Interviewer: The surface our nanobody covers is a mostly helical face of a DUF2007 domain-containing protein from Verrucomicrobiota, mixing hydrophobic and acidic side chains.

The target is: MITVAECANVDEALMIKSMLAGSGIEALVPDEFTAQNAPPYLFAGRGVRVQVNEDDAQNAREIIASLEIEES

The starting binder is: QVQLVETGGGLVQAGGSLRLSCAASGNFSHMALMGWYRQAPGKQRELVAAIQSNGAAYYADSVQGRFTISRDNAKNAVYLQMNSLTPEDTAVYFCNALRKKGSSPSDFVLYWGQGTQVTVSS

This is the structural model for those sequences.
Amino acid sequence: MITVAECANVDEALMIKSMLAGSGIEALVPDEFTAQNAPPYLFAGRGVRVQVNEDDAQNAREIIASLEIEES
Amino acid sequence: QVQLVETGGGLVQAGGSLRLSCAASGNFSHMALMGWYRQAPGKQRELVAAIQSNGAAYYADSVQGRFTISRDNAKNAVYLQMNSLTPEDTAVYFCNALRKKGSSPSDFVLYWGQGTQVTVSS
């Protein structure tokens, strides 16, 4: 499993997981329950991780990169 | 500023339907991931549905087959059609948008609307 995103909170992580699922990529948020049940854990500085299988990592990164938008 | 404004909430009887709308304004444009969360009293927020700019959609198991998310990229709008509603669907529904401002794995921004109440009576 490879980390492809480190989110500020579980809400961001679950949206990214959902996006990957909609594109056919299975993702895990291993910190999901810790982030929900122990909010002070979010202040440990590493963020909430989204992980995929190594074989999916390149595709997942490309899909996540598609969220980049240019501000006008 | 990016602003999300939800409409379409209300009171409906079980078995009924509602359609929620969310319009995005400001510098927010066509590459964002948009979706809906809901929160019932005394419960944690749950992701209901999300849709990418290309139309690829995700649904929570609890709403699969009953809810349909769609979007209009020209209007920066997202919609949630809710059919076969049950009292368990009663919640405040929040429109969300996620974007990424850079290449770092931590460069996300999540925007929230103020929410719209959906009440399903038995």

Designer: All structures and binding outcomes here are predictions, with no measurements behind them. Numbering runs sequentially along each chain, without an antibody scheme.

Interviewer: In binder CDR3, Lys100 meets target Ile64, Leu67 and Glu68, while Leu110 covers target Asp11, Glu12 and Met15. Is K100L/L110G positive, negative or null for affinity?

Designer: Negative, the predictions say. Leu100 loses target Ile64, and Gly110 only grazes Glu12. Reduced packing is the likely cost, so the starting design remains our reference.

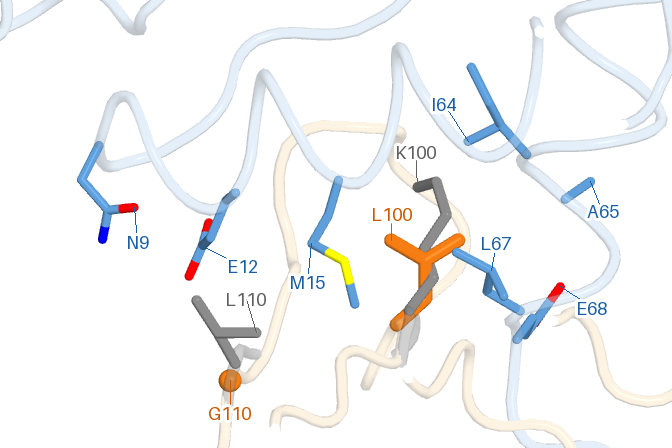
K100L/L110G near target Glu12, Met15 and Leu67, with old side chains gray, new ones orange and target residues blue. Dashes in these pictures mark polar contacts in a single prediction; the text goes by what most predictions agree on, which may be fewer bonds.

Interviewer: Binder Gly35 in CDR1 grazes target Met15, and Lys101 in CDR3 grazes target Glu71. Would G35N/K101I be a stronger or weaker candidate?

Designer: Far weaker, as modelled. No reliable bound arrangement emerges, so contacts cannot explain it.

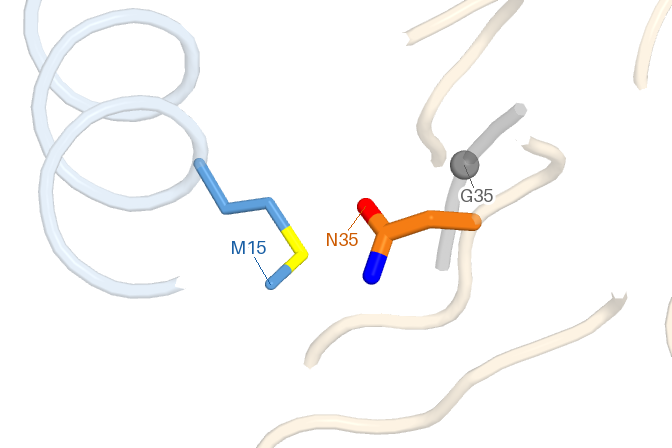
G35N beside target Met15.

Interviewer: Returning to binder Lys100, by target Leu67, and Leu110, over target Met15, how would you characterise K100Y/L110F?

Designer: Unfavourable: predicted binding suffers. Phe110 keeps leucine's partners, but Tyr100 loses target Ile64 and a backbone hydrogen bond to Leu67, which may contribute.

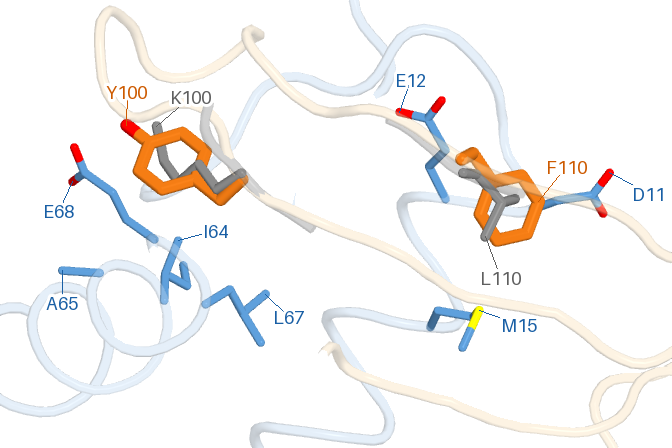
K100Y/L110F near target Asp11, Met15 and Leu67.

Interviewer: Binder Asn27 in CDR1 skims target Glu71, and Ser103 in CDR3 makes a backbone hydrogen bond to target Glu68. Which way does N27H/S103T move binding?

Designer: Neither way, in the predictions. His27 has no lasting contact and Thr103 hardly reaches Glu68, while binder Gln44 gains target Gln36 and Asn37. Both mutated positions seem peripheral.

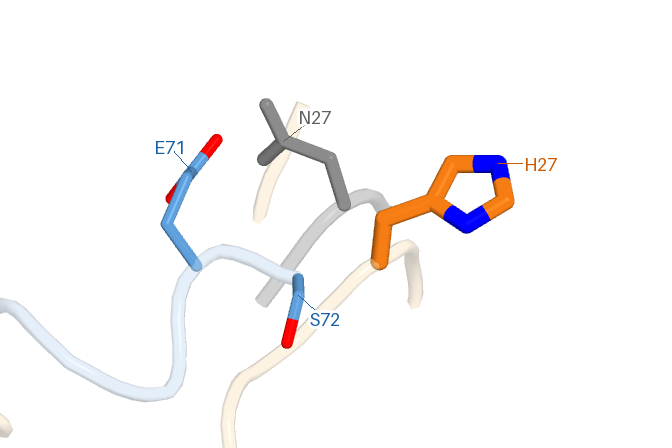
N27H near target Glu71 and Ser72.

Interviewer: Rate S103K alone, replacing that same partner of target Glu68.

Designer: Null for predicted affinity. Lys103 forms a salt bridge with Glu68, perhaps too exposed to water to add much.

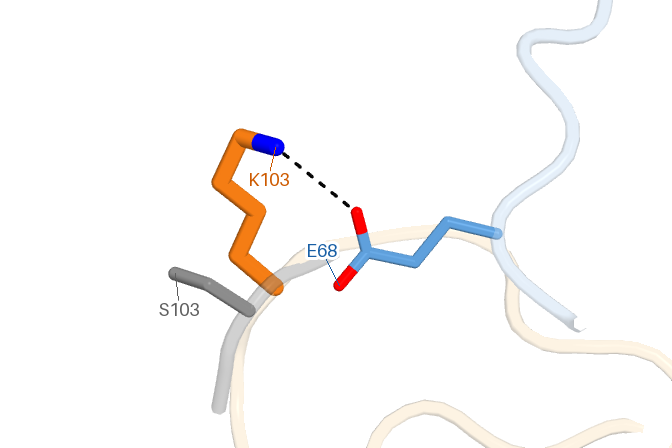
S103K beside target Glu68.

Interviewer: Is L110H, at the leucine covering target Asp11, Glu12 and Met15, stronger or weaker?

Designer: Neither; it is modelled as equivalent. His110 keeps the two acids but loses Met15, suggesting this position tolerates some polarity.

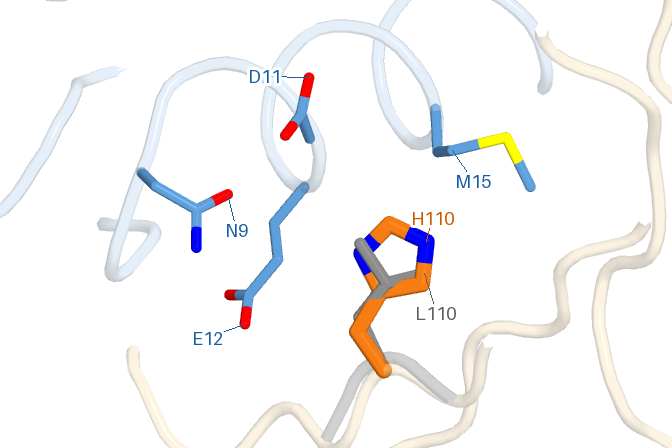
L110H near target Asp11, Glu12 and Met15.

Interviewer: Binder Ala57 in CDR2 brushes target Gly22, and Lys100 lies against target Ile64, Leu67 and Glu68. Characterise A57H/K100R.

Designer: Favourable: predicted binding improves, making this the reference. His57 still only brushes Gly22. Arg100 hydrogen-bonds to the backbone of target Ala65 and pairs backbone to backbone with Glu68 and Glu70. That points to arginine, though the mutations are not separated.

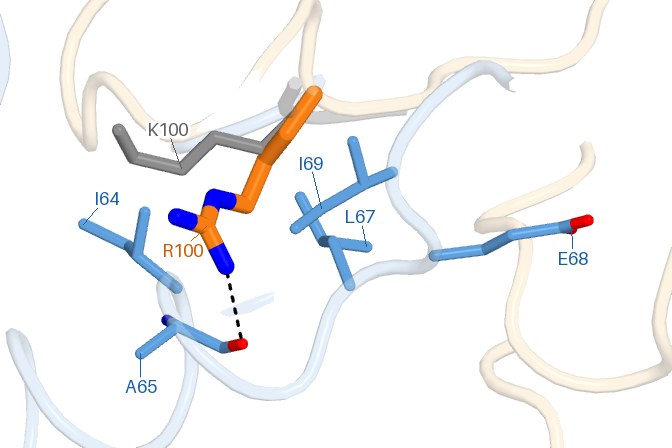
K100R near target Ala65, Leu67 and Glu68.

Interviewer: In binder CDR3, Asn96 and Ser106 scarcely reach target Met15 and Glu6, respectively. Where does N96W/S106R take binding?

Designer: No change is predicted. Trp96 packs against Met15 and Arg106 forms a salt bridge with Glu6, but binder Leu110 loses target Asp11. Gains and losses may cancel.

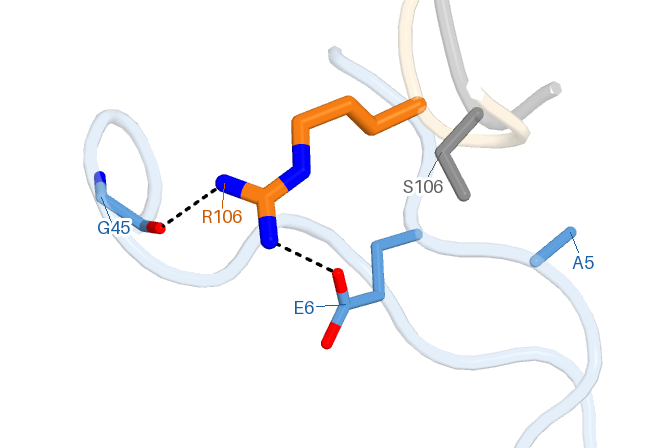
S106R near target Ala5 and Glu6.

Interviewer: Rate S106H, at that same serine near target Glu6.

Designer: Positive for predicted affinity, and it becomes the reference. His106 both hydrogen-bonds to Glu6 and rests against it, probably securing CDR3 on the target's strand. Binder Leu33 and Leu98 also gain target Leu67.

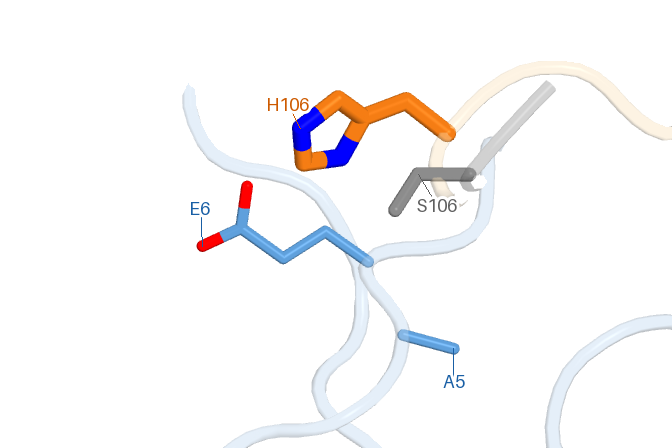
S106H beside target Ala5 and Glu6.

Interviewer: Binder Ser29 in CDR1 has no stable partner, and Tyr58 in CDR2 rests on target Ser18. Is S29H/Y58A stronger or weaker?

Designer: Equivalent, as computed. His29 makes a backbone hydrogen bond to target Glu68, and Ala58 meets target Ala21. The tyrosine looks dispensable, unless His29 compensates.

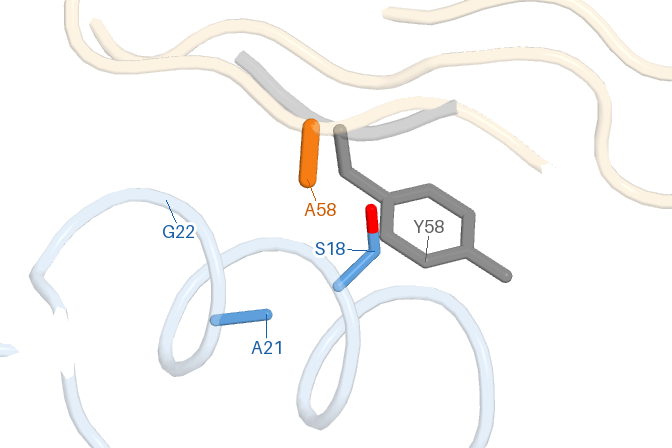
Y58A near target Ser18, Ala21 and Gly22.

Interviewer: Binder Arg100 bonds along the target backbone between Ala65 and Glu70, while Lys101 skims target Ile69 and Glu70. Characterise R100L/K101R.

Designer: Unfavourable: modelled binding suffers. Leu100 retains only target Leu67. A salt bridge from Arg101 to target Glu71 apparently cannot replace the lost hydrogen bonds.

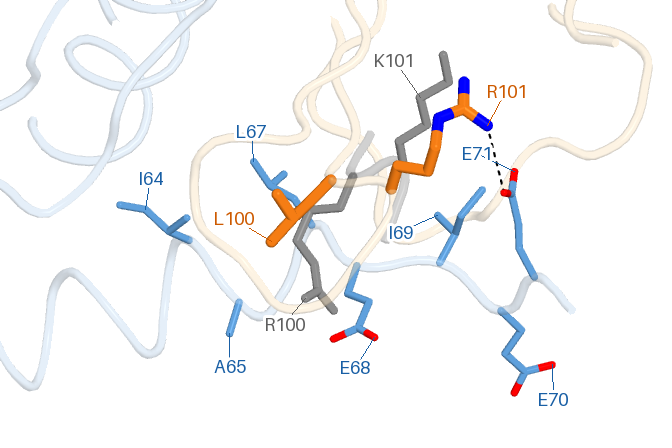
R100L/K101R near target Ala65, Leu67 and Glu71.

Interviewer: With binder Tyr58 on target Ser18, and Leu110 on target Asp11, Glu12 and Met15, which direction does Y58Q/L110F go?

Designer: Downward: predicted binding deteriorates. Gln58 meets target Ala21 and Phe110 keeps the same partners, but binder Leu98 loses Met15, and binder Ala32 and Leu33 lose target Leu67. The larger ring may displace its neighbours, though Gln58 could contribute.

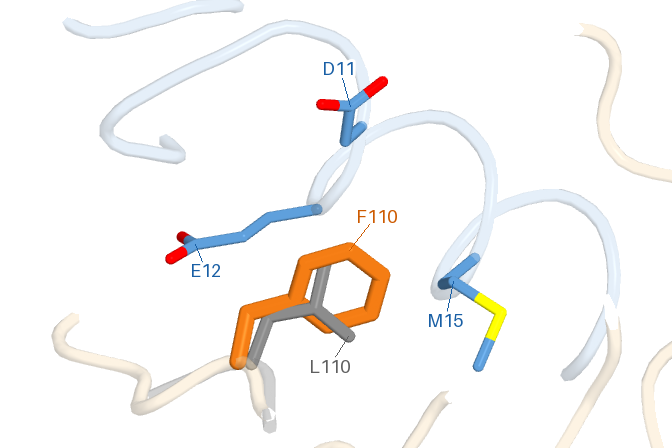
L110F near target Asp11, Glu12 and Met15.

Interviewer: Binder Leu98 in CDR3 sits among target Glu12, Met15, Ile16 and Leu67, and Arg100 holds the target backbone. Rate L98V/R100K.

Designer: Negative, by prediction. Val98 reaches only Met15, and Lys100 lacks arginine's hydrogen bonds to target Ala65 and Leu67. Either loss could explain it.

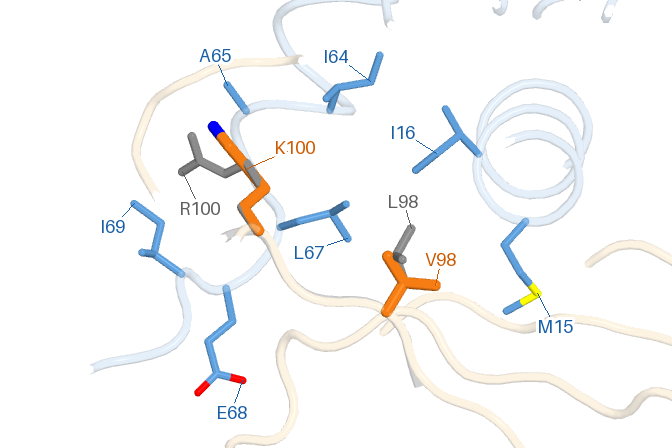
L98V/R100K near target Met15, Ile16, Ala65 and Leu67.

Interviewer: Binder Ala50 in CDR2 grazes target Ser18. Phe108 in CDR3 contacts target Ala5, Cys7, Glu12, Ile16, Ile64 and Leu67. Is A50Q/F108N stronger or weaker?

Designer: Far weaker, as predicted. Gln50 adds hydrogen bonds to target Met15, Ser18 and Met19, but Asn108 merely brushes Glu12 and Ile16. A small polar side chain probably leaves that largely hydrophobic pocket unfilled.

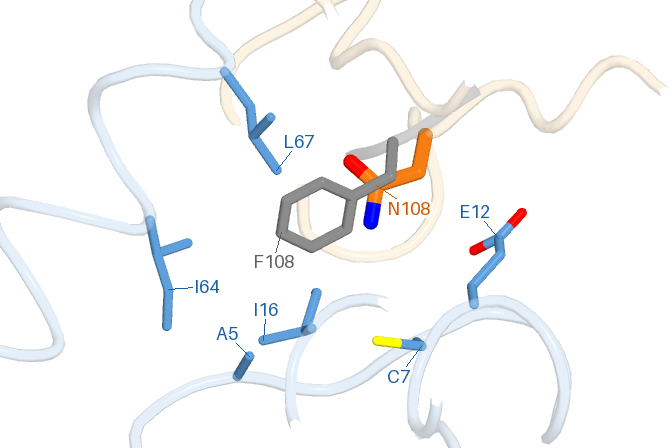
F108N among target Ala5, Cys7, Ile16, Ile64 and Leu67.

Interviewer: Binder Val109 in CDR3 leans on target Glu70. Characterise V109A.

Designer: Unfavourable: expected binding suffers. Ala109 hardly reaches Glu70, and binder Ala32, Leu33 and Leu98 all lose target Leu67. Valine seems to support the surrounding packing.

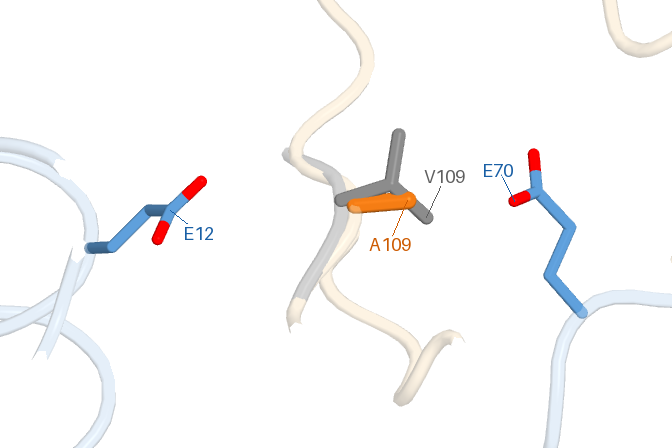
V109A near target Glu12 and Glu70.

Interviewer: Binder Ala32 in CDR1 touches target Leu67, and Pro105 in CDR3 shares a backbone hydrogen bond with target Glu6. Which way does A32W/P105R move binding?

Designer: Downward, in the predictions. Trp32 only skims Leu67, and Arg105 finds no lasting partner. Tryptophan may be too bulky, or proline may shape the loop for that bond.

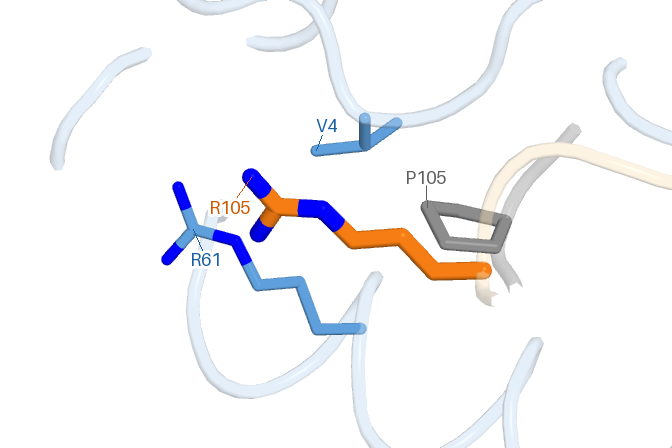
P105R near target Val4 and Arg61.

Interviewer: Binder His30 in CDR1 grazes target Glu68. Arg99 in CDR3 forms a salt bridge with that glutamate, bonds to the backbone of target Ile69 and touches Glu70. Rate H30R/R99S.

Designer: Negative for computed affinity. Arg30 makes no stable contact, and Ser99 just rests on Ile69. The likely cost is a looser hold on the target's acidic tail.

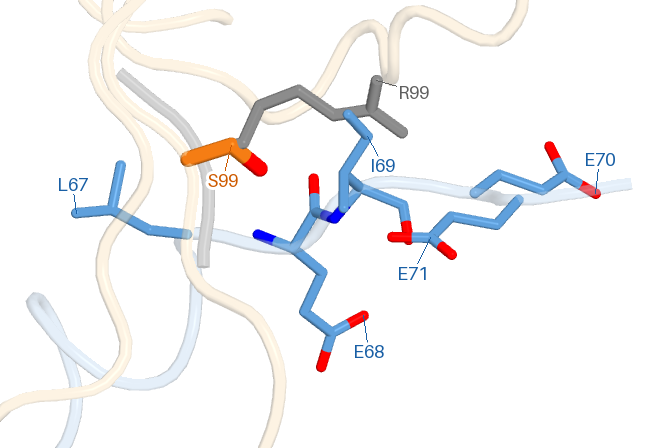
R99S near target Glu68, Ile69 and Glu70.

Interviewer: Binder Ala32 touches target Leu67, and Ala50 just reaches target Ser18. Is A32S/A50T stronger or weaker?

Designer: Stronger, as modelled, and it becomes the reference. Ser32 hydrogen-bonds to target Glu68, while Thr50 bonds to target Ser18 and packs against Met15. These small hydroxyl side chains seem to outweigh the lost salt bridge from binder Arg99, though neither can be credited alone.

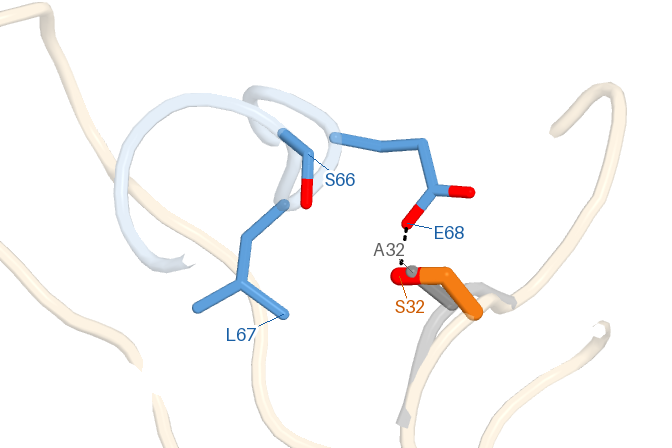
A32S near target Ser66, Leu67 and Glu68.

Interviewer: Binder Leu33 in CDR1 lies against target Met15, Met19 and Leu67. Which direction does L33W take binding?

Designer: Sharply downward, by prediction. Trp33 reaches target Ile16, Ile63 and Ile64, but it and binder Tyr37 and Leu47 all lose Met15. The large ring probably wedges in and disturbs the wider fit.

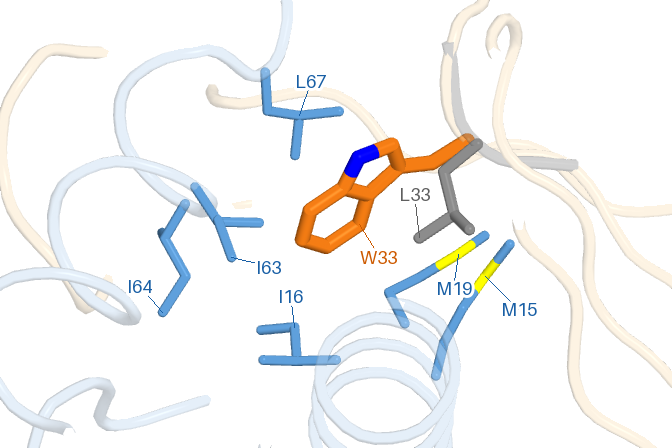
L33W among target Met15, Ile16, Met19, Ile64 and Leu67.

Interviewer: Which design comes out best overall?

Designer: The one carrying A32S/A50T/A57H/K100R/S106H, predicted to bind far better than the start, with a confidently modelled interface.

Its sequence is: QVQLVETGGGLVQAGGSLRLSCAASGNFSHMSLMGWYRQAPGKQRELVATIQSNGAHYYADSVQGRFTISRDNAKNAVYLQMNSLTPEDTAVYFCNALRRKGSSPHDFVLYWGQGTQVTVSS

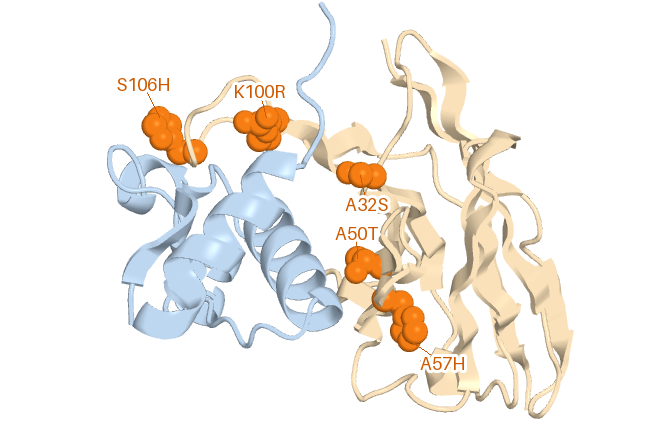
The final complex, with the target pale blue, the binder pale orange and side chains that differ from the start as orange spheres.

Interviewer: What does this target want from a binder?

Designer: The predictions favor closely fitted hydrophobic side chains over target Met15, Ile16, Met19 and Leu67: binder Leu33, Leu98 and Phe108, supported by Val109. Binder position 110 accepts leucine or histidine. In the framework, Tyr37, Arg45 and Trp112 meet target Asp11, though no variant tests them.

Around that core, they favor hydrogen bonds: binder Arg100 to the backbone leading into the target's tail, Pro105 and His106 to target Glu6, and Ser32 and Thr50 to target Glu68 and Ser18, with binder Arg99 kept beside the tail.

They argue against tryptophan at binder position 33 and alanine at 109. Less certainly, since those mutations come in pairs, they discourage shrinking 98 or 108, phenylalanine or glycine at 110, leucine or tyrosine at 100, and G35N/K101I. Although this surface is acidic, an added salt bridge does not by itself promise better predicted binding.